Nanobody variants against a YdhG-like domain-containing protein

The target is a YdhG-like domain-containing protein from Stappiaceae.

Target sequence: MDALPPQAAGSLERLRQVILQTVEDDPAISQPIETLKWGEIAFVPTARSGGTTLRIAWKKKKPDFVGLFFHCGTNVSEQIDQFVPKECELDGRRGALFPLAKPLPEAAIKMIAALVLTYRRR

Starting nanobody, numbered sequentially like the target: EVQLVESGGRLVRTGGSLRLSCAASGFIDSHILMGWFRQAPGKEREVVAAIIVSHGVTWHADFVKGRFTISRDNAKNTVYLQMNSLKPEDTAVYYCAAGPRLSPRSSEDYWGQGTQVTVSS

Here is the predicted structure of the unmutated complex.
Amino acid sequence: MDALPPQAAGSLERLRQVILQTVEDDPAISQPIETLKWGEIAFVPTARSGGTTLRIAWKKKKPDFVGLFFHCGTNVSEQIDQFVPKECELDGRRGALFPLAKPLPEAAIKMIAALVLTYRRR
Amino acid sequence: EVQLVESGGRLVRTGGSLRLSCAASGFIDSHILMGWFRQAPGKEREVVAAIIVSHGVTWHADFVKGRFTISRDNAKNTVYLQMNSLKPEDTAVYYCAAGPRLSPRSSEDYWGQGTQVTVSS
């Protein structure tokens, strides 16, 4: 089991807390199940009517970032483009990457979490 | 088919407050974003604040954080921008927008006509 760098572990925990706060504050979001998928923290929606899995992770290939990930078939990456700060990156259509050297953009993360956890598949 | 009508823009003094309103008519799908943009003379439109219509989750640009607050009255199908501690650099035409992306260049979004806010020194 690989240990996370301390800075990455701290940012990842803060990212997790922002997601939990979003769920707590938003009655439209049913409490997701927090679990591990392939060793990564995942929030799995429990509502019958919607949601898709939200994952958070630090990845060795991008060691200076923590990431927030979602299914590439959603339109969430397009919805959030205006709200992600310029120092952050969209990871194709499947996520957003936040630099460890900067404070997390908590307002953007809350929007992403709300959109992903209530996403309605067509 | 969706119309957005802004109101509330006027001349105010530095340090003053103003509330903008955006009345929406027509049907707006769930998971639609609504928000406020502004455009000062000679500058590009910039996003000021946004809200997820179905959730009430809000976002505010760093340059207005703590001073401006977006909100929605679901009963009236209206979105507001409360603007406090106004500065001369807040002078701009303010636009309401609604749609899946809130992008100035997207054809999928709807835009209002704009309302002028002028902050005098």
């Amino acid at each position: 089991m690989d240990a996370l760098p301390p800075q990455a572990a701290g940012s990842l925990e803060r990212l997790r807390q922002v997601i939990l706060q979003t769920v707590e504050d938003d009655p439209a979001i049913s409490q997701p199940i927090e679990t591990l998928k392939w060793g990564e923290i995942a929030f799995v929606p429990t509502a019958r009517s919607g949601g898709t899995t939200l994952r958070i992770a630090w990845k060795k290939k991008k060691p200076d970032f923590v990431g927030l990930f979602f299914h590439c078939g959603t339109n969430v990456s397009e919805q959030i483009d205006q709200f992600v700060p310029k120092e952050c990156e969209l990871d194709g259509r499947r996520g957003a990457l936040f630099p460890l050297a900067k404070p997390l953009p908590e307002a953007a993360i809350k929007m992403i979490a709300a959109l992903v956890l209530t996403y309605r598949r067509r | 088919e969706v119309q957005l009508v802004e109101s509330g823009g006027r001349l105010v003094r530095t340090g003053g407050s103003l509330r903008l309103s955006c009345a929406a008519s027509g049907f707006i799908d769930s998971h639609i974003l609504m928000g406020w943009f502004r455009q000062a003379p000679g500058k590009e439109r910039e996003v000021v604040a946004a809200i997820i219509v179905s959730h009430g989750v809000t976002w505010h640009a760093d340059f207005v954080k703590g001073r401006f607050t977006i909100s929605r009255d679901n009963a009236k199908n209206t979105v507001y921008l409360q603007m406090n501690s106004l500065k001369p650099e807040d002078t701009a035409v303010y636009y309401c927008a609604a749609g899946p992306r809130l992008s100035p260049r997207s054809s999928e979004d709807y835009w209002g006509q704009g309302t002028q806010v002028t902050v005098s020194s």

All structures and effects on binding are computed, and none has been tested by experiment.

The first mutant has phenylalanine in place of Trp59, a CDR2 residue that lies against the target's Phe83, Ala107 and Met111 and hydrogen-bonds to the Phe83 backbone. Grafting this change onto the starting design is predicted to loosen its grip, so the start remains the incumbent, the best design so far. The mutant cannot be placed reliably on the target. Its smaller ring probably covers less of this nonpolar patch, and it has no NH to donate.

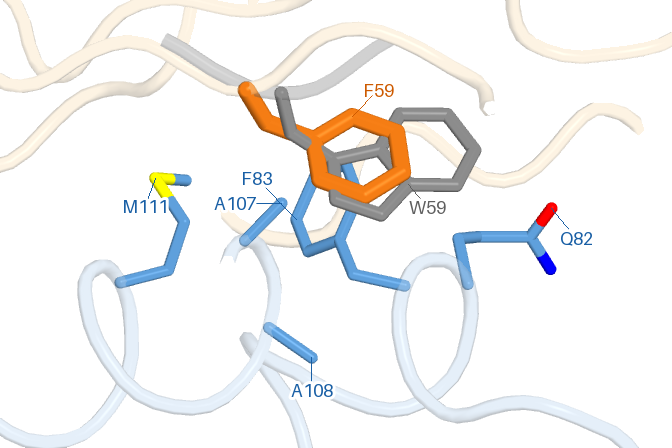
Phenylalanine (new, orange) in place of Trp59 (old, gray), with target residues including Phe83, Ala107 and Met111 in blue. The close-ups each come from a single predicted structure, whose polar contacts are dashed; the description keeps to bonds found in a majority of the models.

In CDR3, the next mutant has tyrosine in place of Arg101, which rests on the target's Glu78. With tyrosine installed, the nanobody is expected to be a roughly equivalent binder, and the incumbent stays. The ring meets both Glu78 and Gln79 of the target, suggesting that a positive charge is dispensable here despite the acidic neighbor.

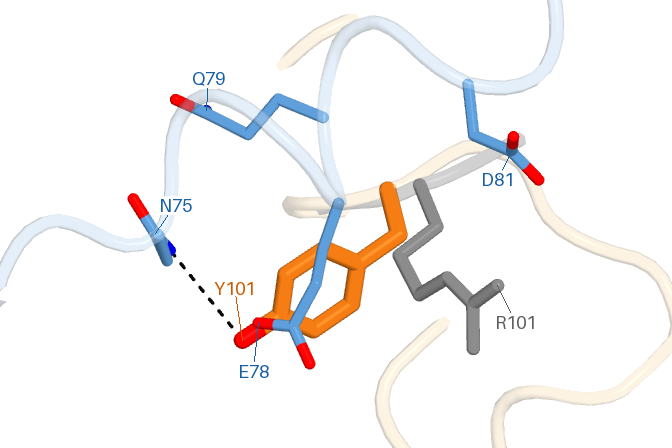
Tyrosine in place of Arg101, with the target's Asn75, Glu78, Gln79 and Asp81.

Arginine in place of His55 alters a CDR2 residue that hydrogen-bonds to the target's Asp26 and Thr118 and also touches Ala28 and Ala114. The change yields a binder predicted to grip less firmly than the incumbent. Arginine keeps the Ala28 contact and the bond to Thr118 but loses Asp26 and Ala114. The compact imidazole seems to bridge the two polar partners in a way the longer side chain does not, even with a charge complementary to aspartate.

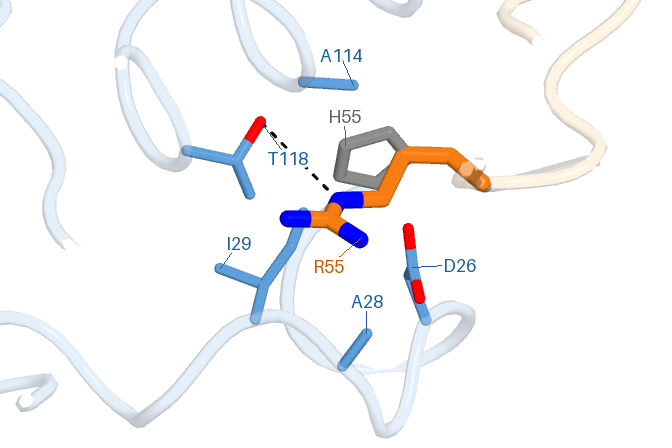
Arginine in place of His55, with the target's Asp26, Ala28, Ala114 and Thr118.

Another CDR2 mutant carries lysine in place of Val57, which sits against the target's Lys110 and Met111. Introducing it into the incumbent greatly weakens the modeled grip. No dependable bound arrangement emerges, plausibly because a long cationic side chain is unwelcome beside the target's own lysine and a nonpolar methionine.

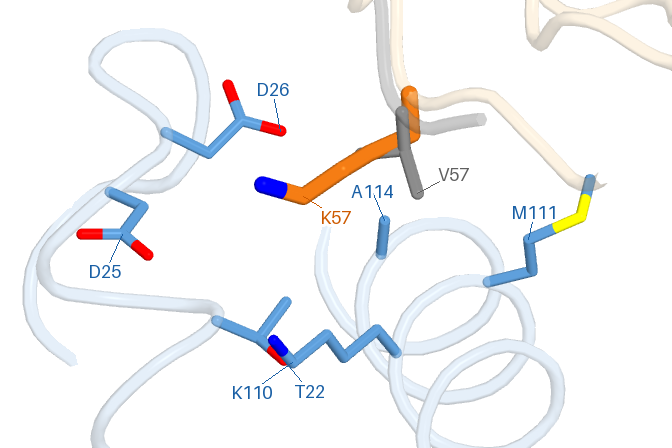
Lysine in place of Val57, with the target's Asp26, Lys110, Met111 and Ala114.

In CDR1, asparagine in place of His31 removes a ring that contacts the target's Thr118 and Arg120 and hydrogen-bonds to the Thr118 backbone. With asparagine installed, predicted binding is about the same, and the change is not kept. The new residue touches the target's Leu115 instead, so the histidine's contacts appear to be replaceable.

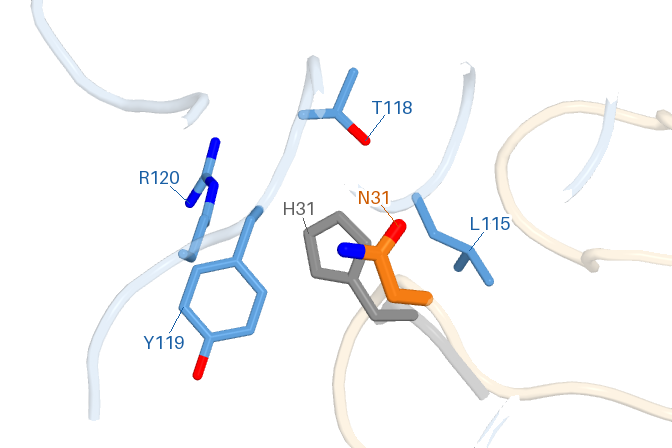
Asparagine in place of His31, with the target's Leu115, Thr118, Tyr119 and Arg120.

Glycine in place of Arg101 removes the CDR3 side chain that meets the target's Glu78. This yields a binder computed to hold far less firmly than the incumbent. Its position on the target is uncertain. Since tyrosine is tolerated, the lost charge is an unlikely cause, and lost packing or a more flexible loop is more plausible.

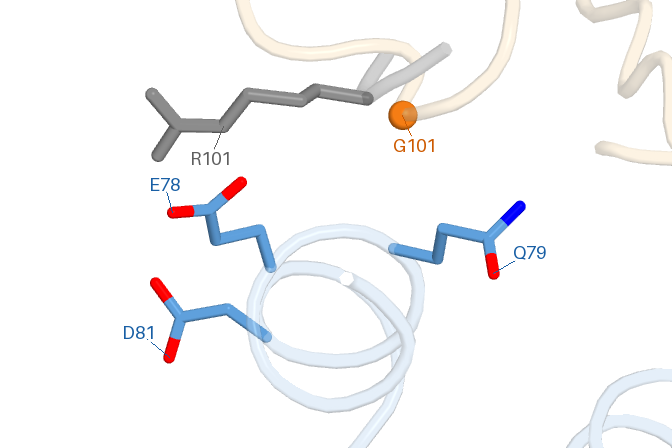
Glycine in place of Arg101, with the target's Glu78, Gln79 and Asp81.

One position along CDR3, a mutant has tryptophan in place of Leu102, which leans on the target's Phe83. Grafting it onto the incumbent leaves the predicted grip essentially unchanged, and leucine stays. Tryptophan still meets Phe83, while the binder's framework residues Phe37 and Val47 now reach the target's Gln82. The added bulk and contacts apparently bring no net benefit.

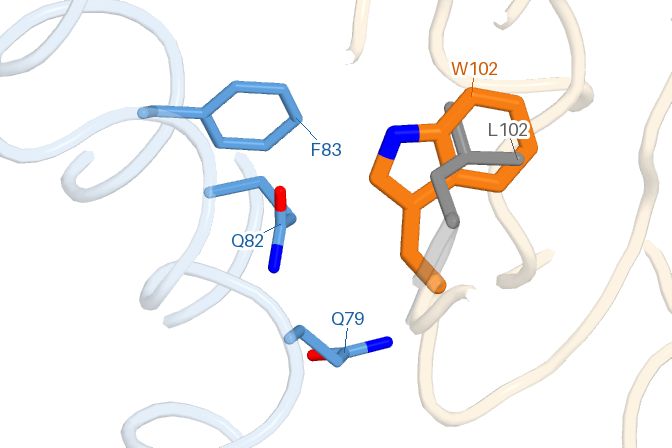
Tryptophan in place of Leu102, with the target's Gln79, Gln82 and Phe83.

Leucine in place of Val57 lengthens the nonpolar CDR2 side chain that adjoins the target's Lys110 and Met111. With leucine installed, the nanobody is expected to be an inferior binder. The new side chain only grazes the target's Asp26, Lys110, Met111 and Ala114. Hydrophobicity alone seems insufficient, and valine's short, beta-branched shape probably seats better.

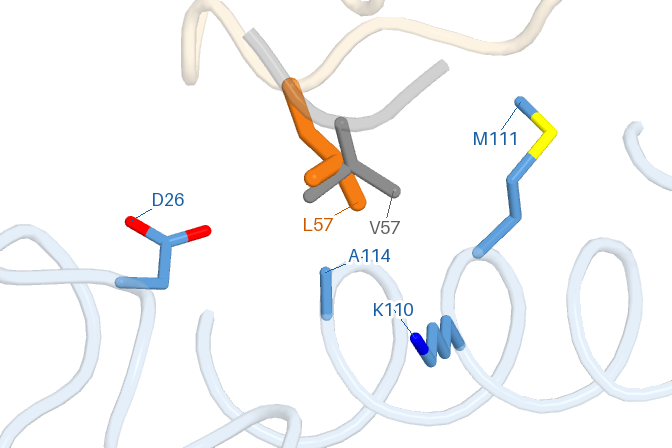
Leucine in place of Val57, with the target's Asp26, Lys110, Met111 and Ala114.

Asparagine in place of Trp59 puts a small amide where the CDR2 indole spans the target's Phe83, Ala107 and Met111. The resulting binder is predicted to grip far less firmly than the incumbent. It has no well-defined placement on the target. Asparagine can donate a hydrogen bond yet costs more than phenylalanine does, which points to broad nonpolar surface as tryptophan's main contribution.

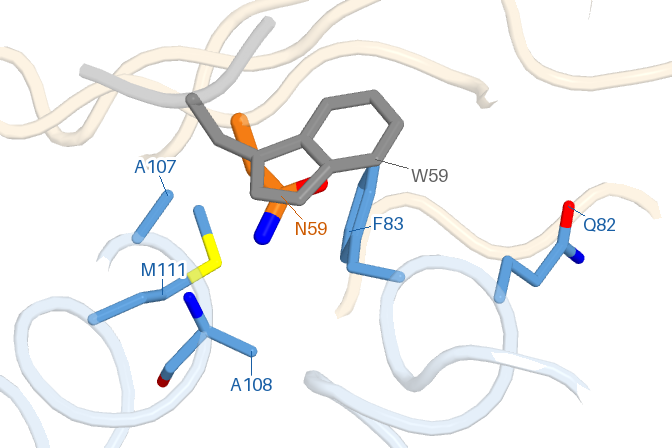
Asparagine in place of Trp59, with the target's Phe83, Ala107 and Met111.

The next mutant has arginine in place of Val57, the CDR2 neighbor of the target's Lys110 and Met111. Adding this change to the incumbent sharply loosens its computed grip. The modeled complex is too uncertain to assign contacts. Taken with lysine and leucine, the result suggests that extra length is costly here and that positive charge adds to the cost.

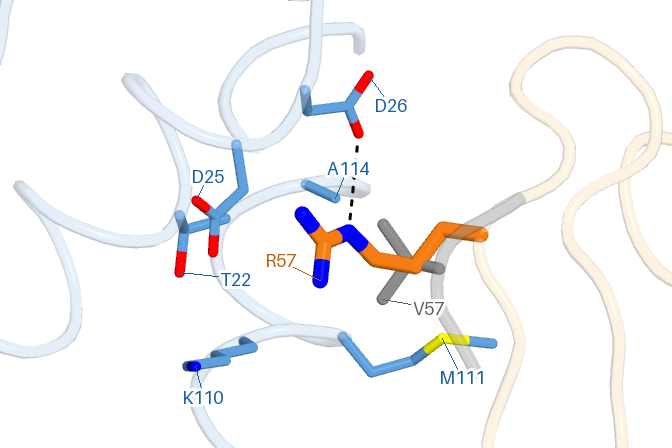
Arginine in place of Val57, with the target's Asp26, Lys110, Met111 and Ala114.

Arginine in place of Gly56 adds a side chain at a CDR2 position that has no consistent contact with the target. With it installed, the nanobody is predicted to be a superior binder, and this mutant becomes the incumbent. Arg56 brushes the target's Asp25, Asp26 and Pro27. No salt bridge is seen, but general attraction to the two aspartates may explain why arginine suits this position and not the adjacent one facing the target's Lys110.

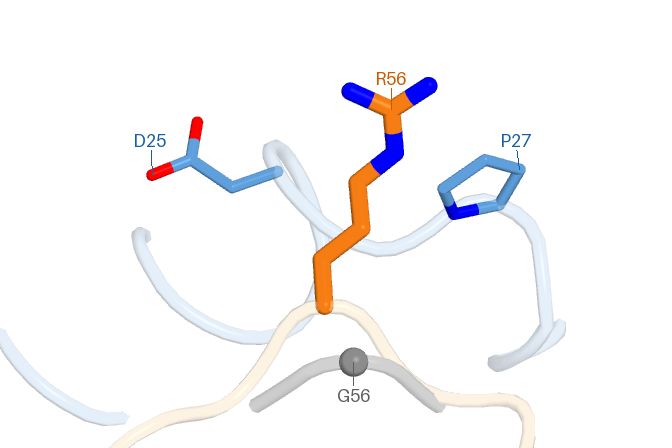
Arginine in place of Gly56, with the target's Asp25 and Pro27.

A double mutant of this incumbent has glycine in place of Ser54 in CDR2 and valine in place of Arg101 in CDR3. The serine lightly touches the target's Ala28, and the arginine rests on its Glu78. Together the changes yield a binder expected to grip far more firmly, and both are carried forward. Gly54 skims the target's Asp26 and Ala28, and Val101 keeps the Glu78 contact. The binder's His55 settles against Ala28 again, as in the starting design, while its Leu102 leaves the target's Phe83. Glycine may let CDR2 turn more easily and valine may steady CDR3, but neither change is tested alone, so the gain belongs to the pair.

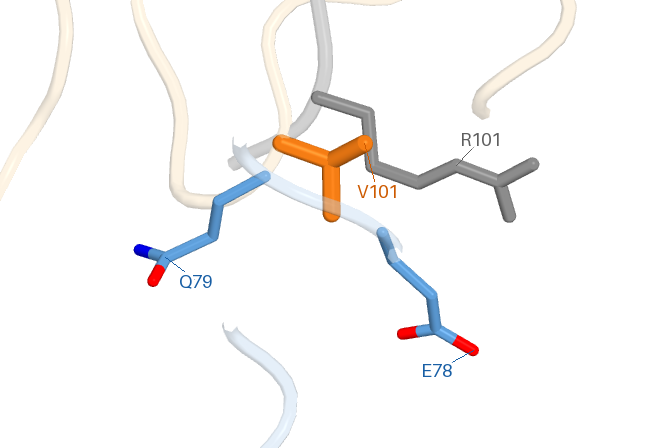
Valine in place of Arg101, with the target's Glu78 and Gln79.

Isoleucine in place of His31 puts a nonpolar side chain where CDR1 touches the target's Thr118 and Arg120 and bonds to the Thr118 backbone. Grafting it onto the incumbent improves the predicted grip, and the change is kept. Ile31 itself makes no lasting contact with the target. Elsewhere, the binder's Leu33 regains the target's Gln79 and framework Val47 reaches the target's Gln82. Contacts at position 31 do not explain the gain, though a small shift in how the nanobody sits might.

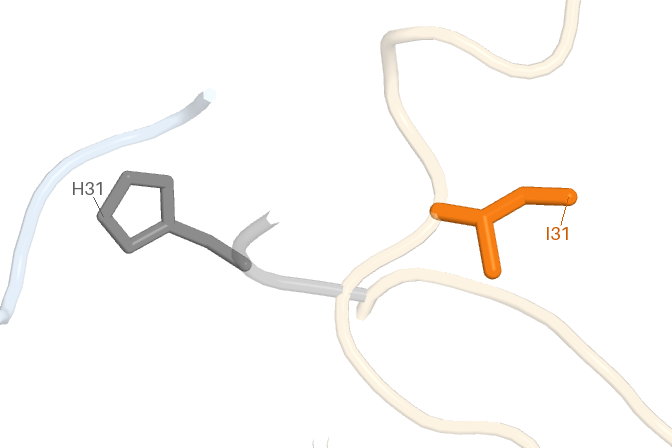
Isoleucine in place of His31, with the previous binder laid onto the new pose and no target residue near enough to draw.

Another double mutant has threonine in place of Leu33 in CDR1 and glutamine in place of Trp59 in CDR2. The leucine contacts the target's Gln79 and Phe83, and the tryptophan, now without its hydrogen bond, covers Phe83, Ala107 and Met111. With both changes installed, the nanobody is expected to be a far inferior binder, and neither is kept. No trustworthy bound structure results. Making two partners of Phe83 smaller and more polar probably undoes the hydrophobic center of the interface, although their separate effects are unknown.

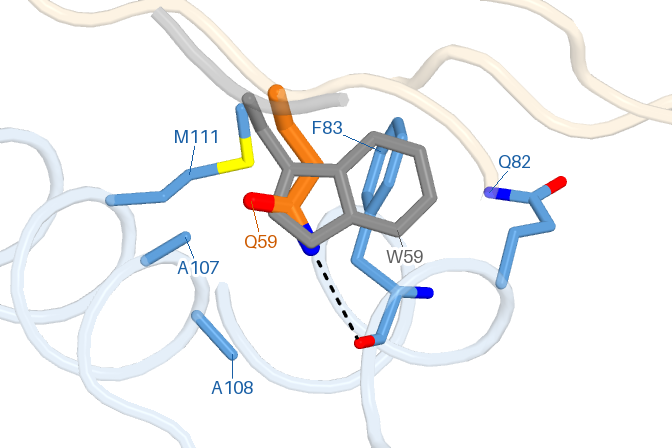
Glutamine in place of Trp59, with the target's Phe83, Ala107 and Met111.

Glutamine in place of Ser103 extends a CDR3 residue that only just reaches the target's Gln82. It yields a binder modeled to grip about as firmly as the incumbent, so serine stays. The glutamine lies against the target's Gln82 and hydrogen-bonds both to it and to the Glu78 backbone. These bonds may merely repay the cost of shedding water and fixing a flexible side chain.

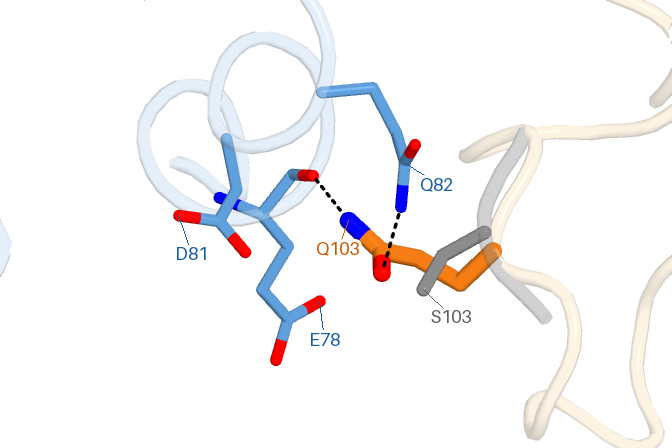
Glutamine in place of Ser103, with the target's Glu78, Asp81 and Gln82.

The best design overall has isoleucine in place of His31, glycine in place of Ser54, arginine in place of Gly56 and valine in place of Arg101. It is predicted to bind far better than the start, and its interface is modeled with confidence.

Final sequence: EVQLVESGGRLVRTGGSLRLSCAASGFIDSIILMGWFRQAPGKEREVVAAIIVGHRVTWHADFVKGRFTISRDNAKNTVYLQMNSLKPEDTAVYYCAAGPVLSPRSSEDYWGQGTQVTVSS

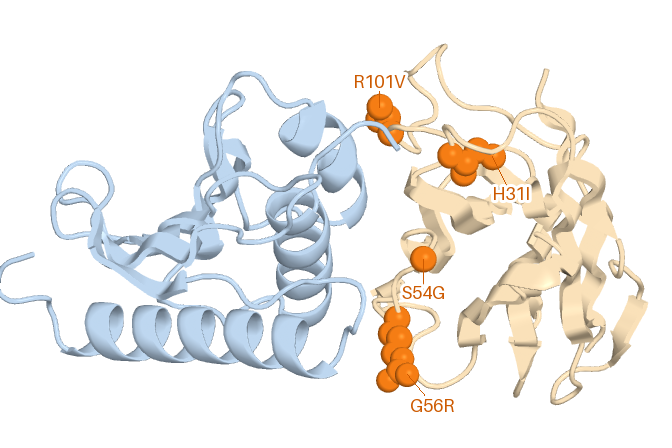
The whole final complex, with the target pale blue, the binder pale orange and the side chains that differ from the start as orange spheres.

The predictions favor a binder that covers the target's nonpolar helical surface around Phe83, Met111 and Leu115, here using Leu33, Ala50, Ile52, Val57 and Trp59. Among the residues tried, binder position 59 does best with the large tryptophan ring and position 57 with compact valine. At the target's loop around Asp26, the models prefer a hydrogen-bonding histidine at binder position 55 and arginine at 56, which ends up against the target's Pro27. They also favor isoleucine at 31, and glycine at 54 together with valine at 101. CDR3 lines a polar stretch of target helix, where Val101 meets Glu78, the Pro100 backbone bonds to Gln79 and Arg105 forms a salt bridge with Asp81, though positions 100 and 105 are not varied.

The predictions disfavor smaller or polar residues at binder position 59, longer or positively charged ones at 57, arginine at 55 and glycine at 101. Extra bulk at 102 and extra hydrogen bonds from 103 bring no clear computed benefit.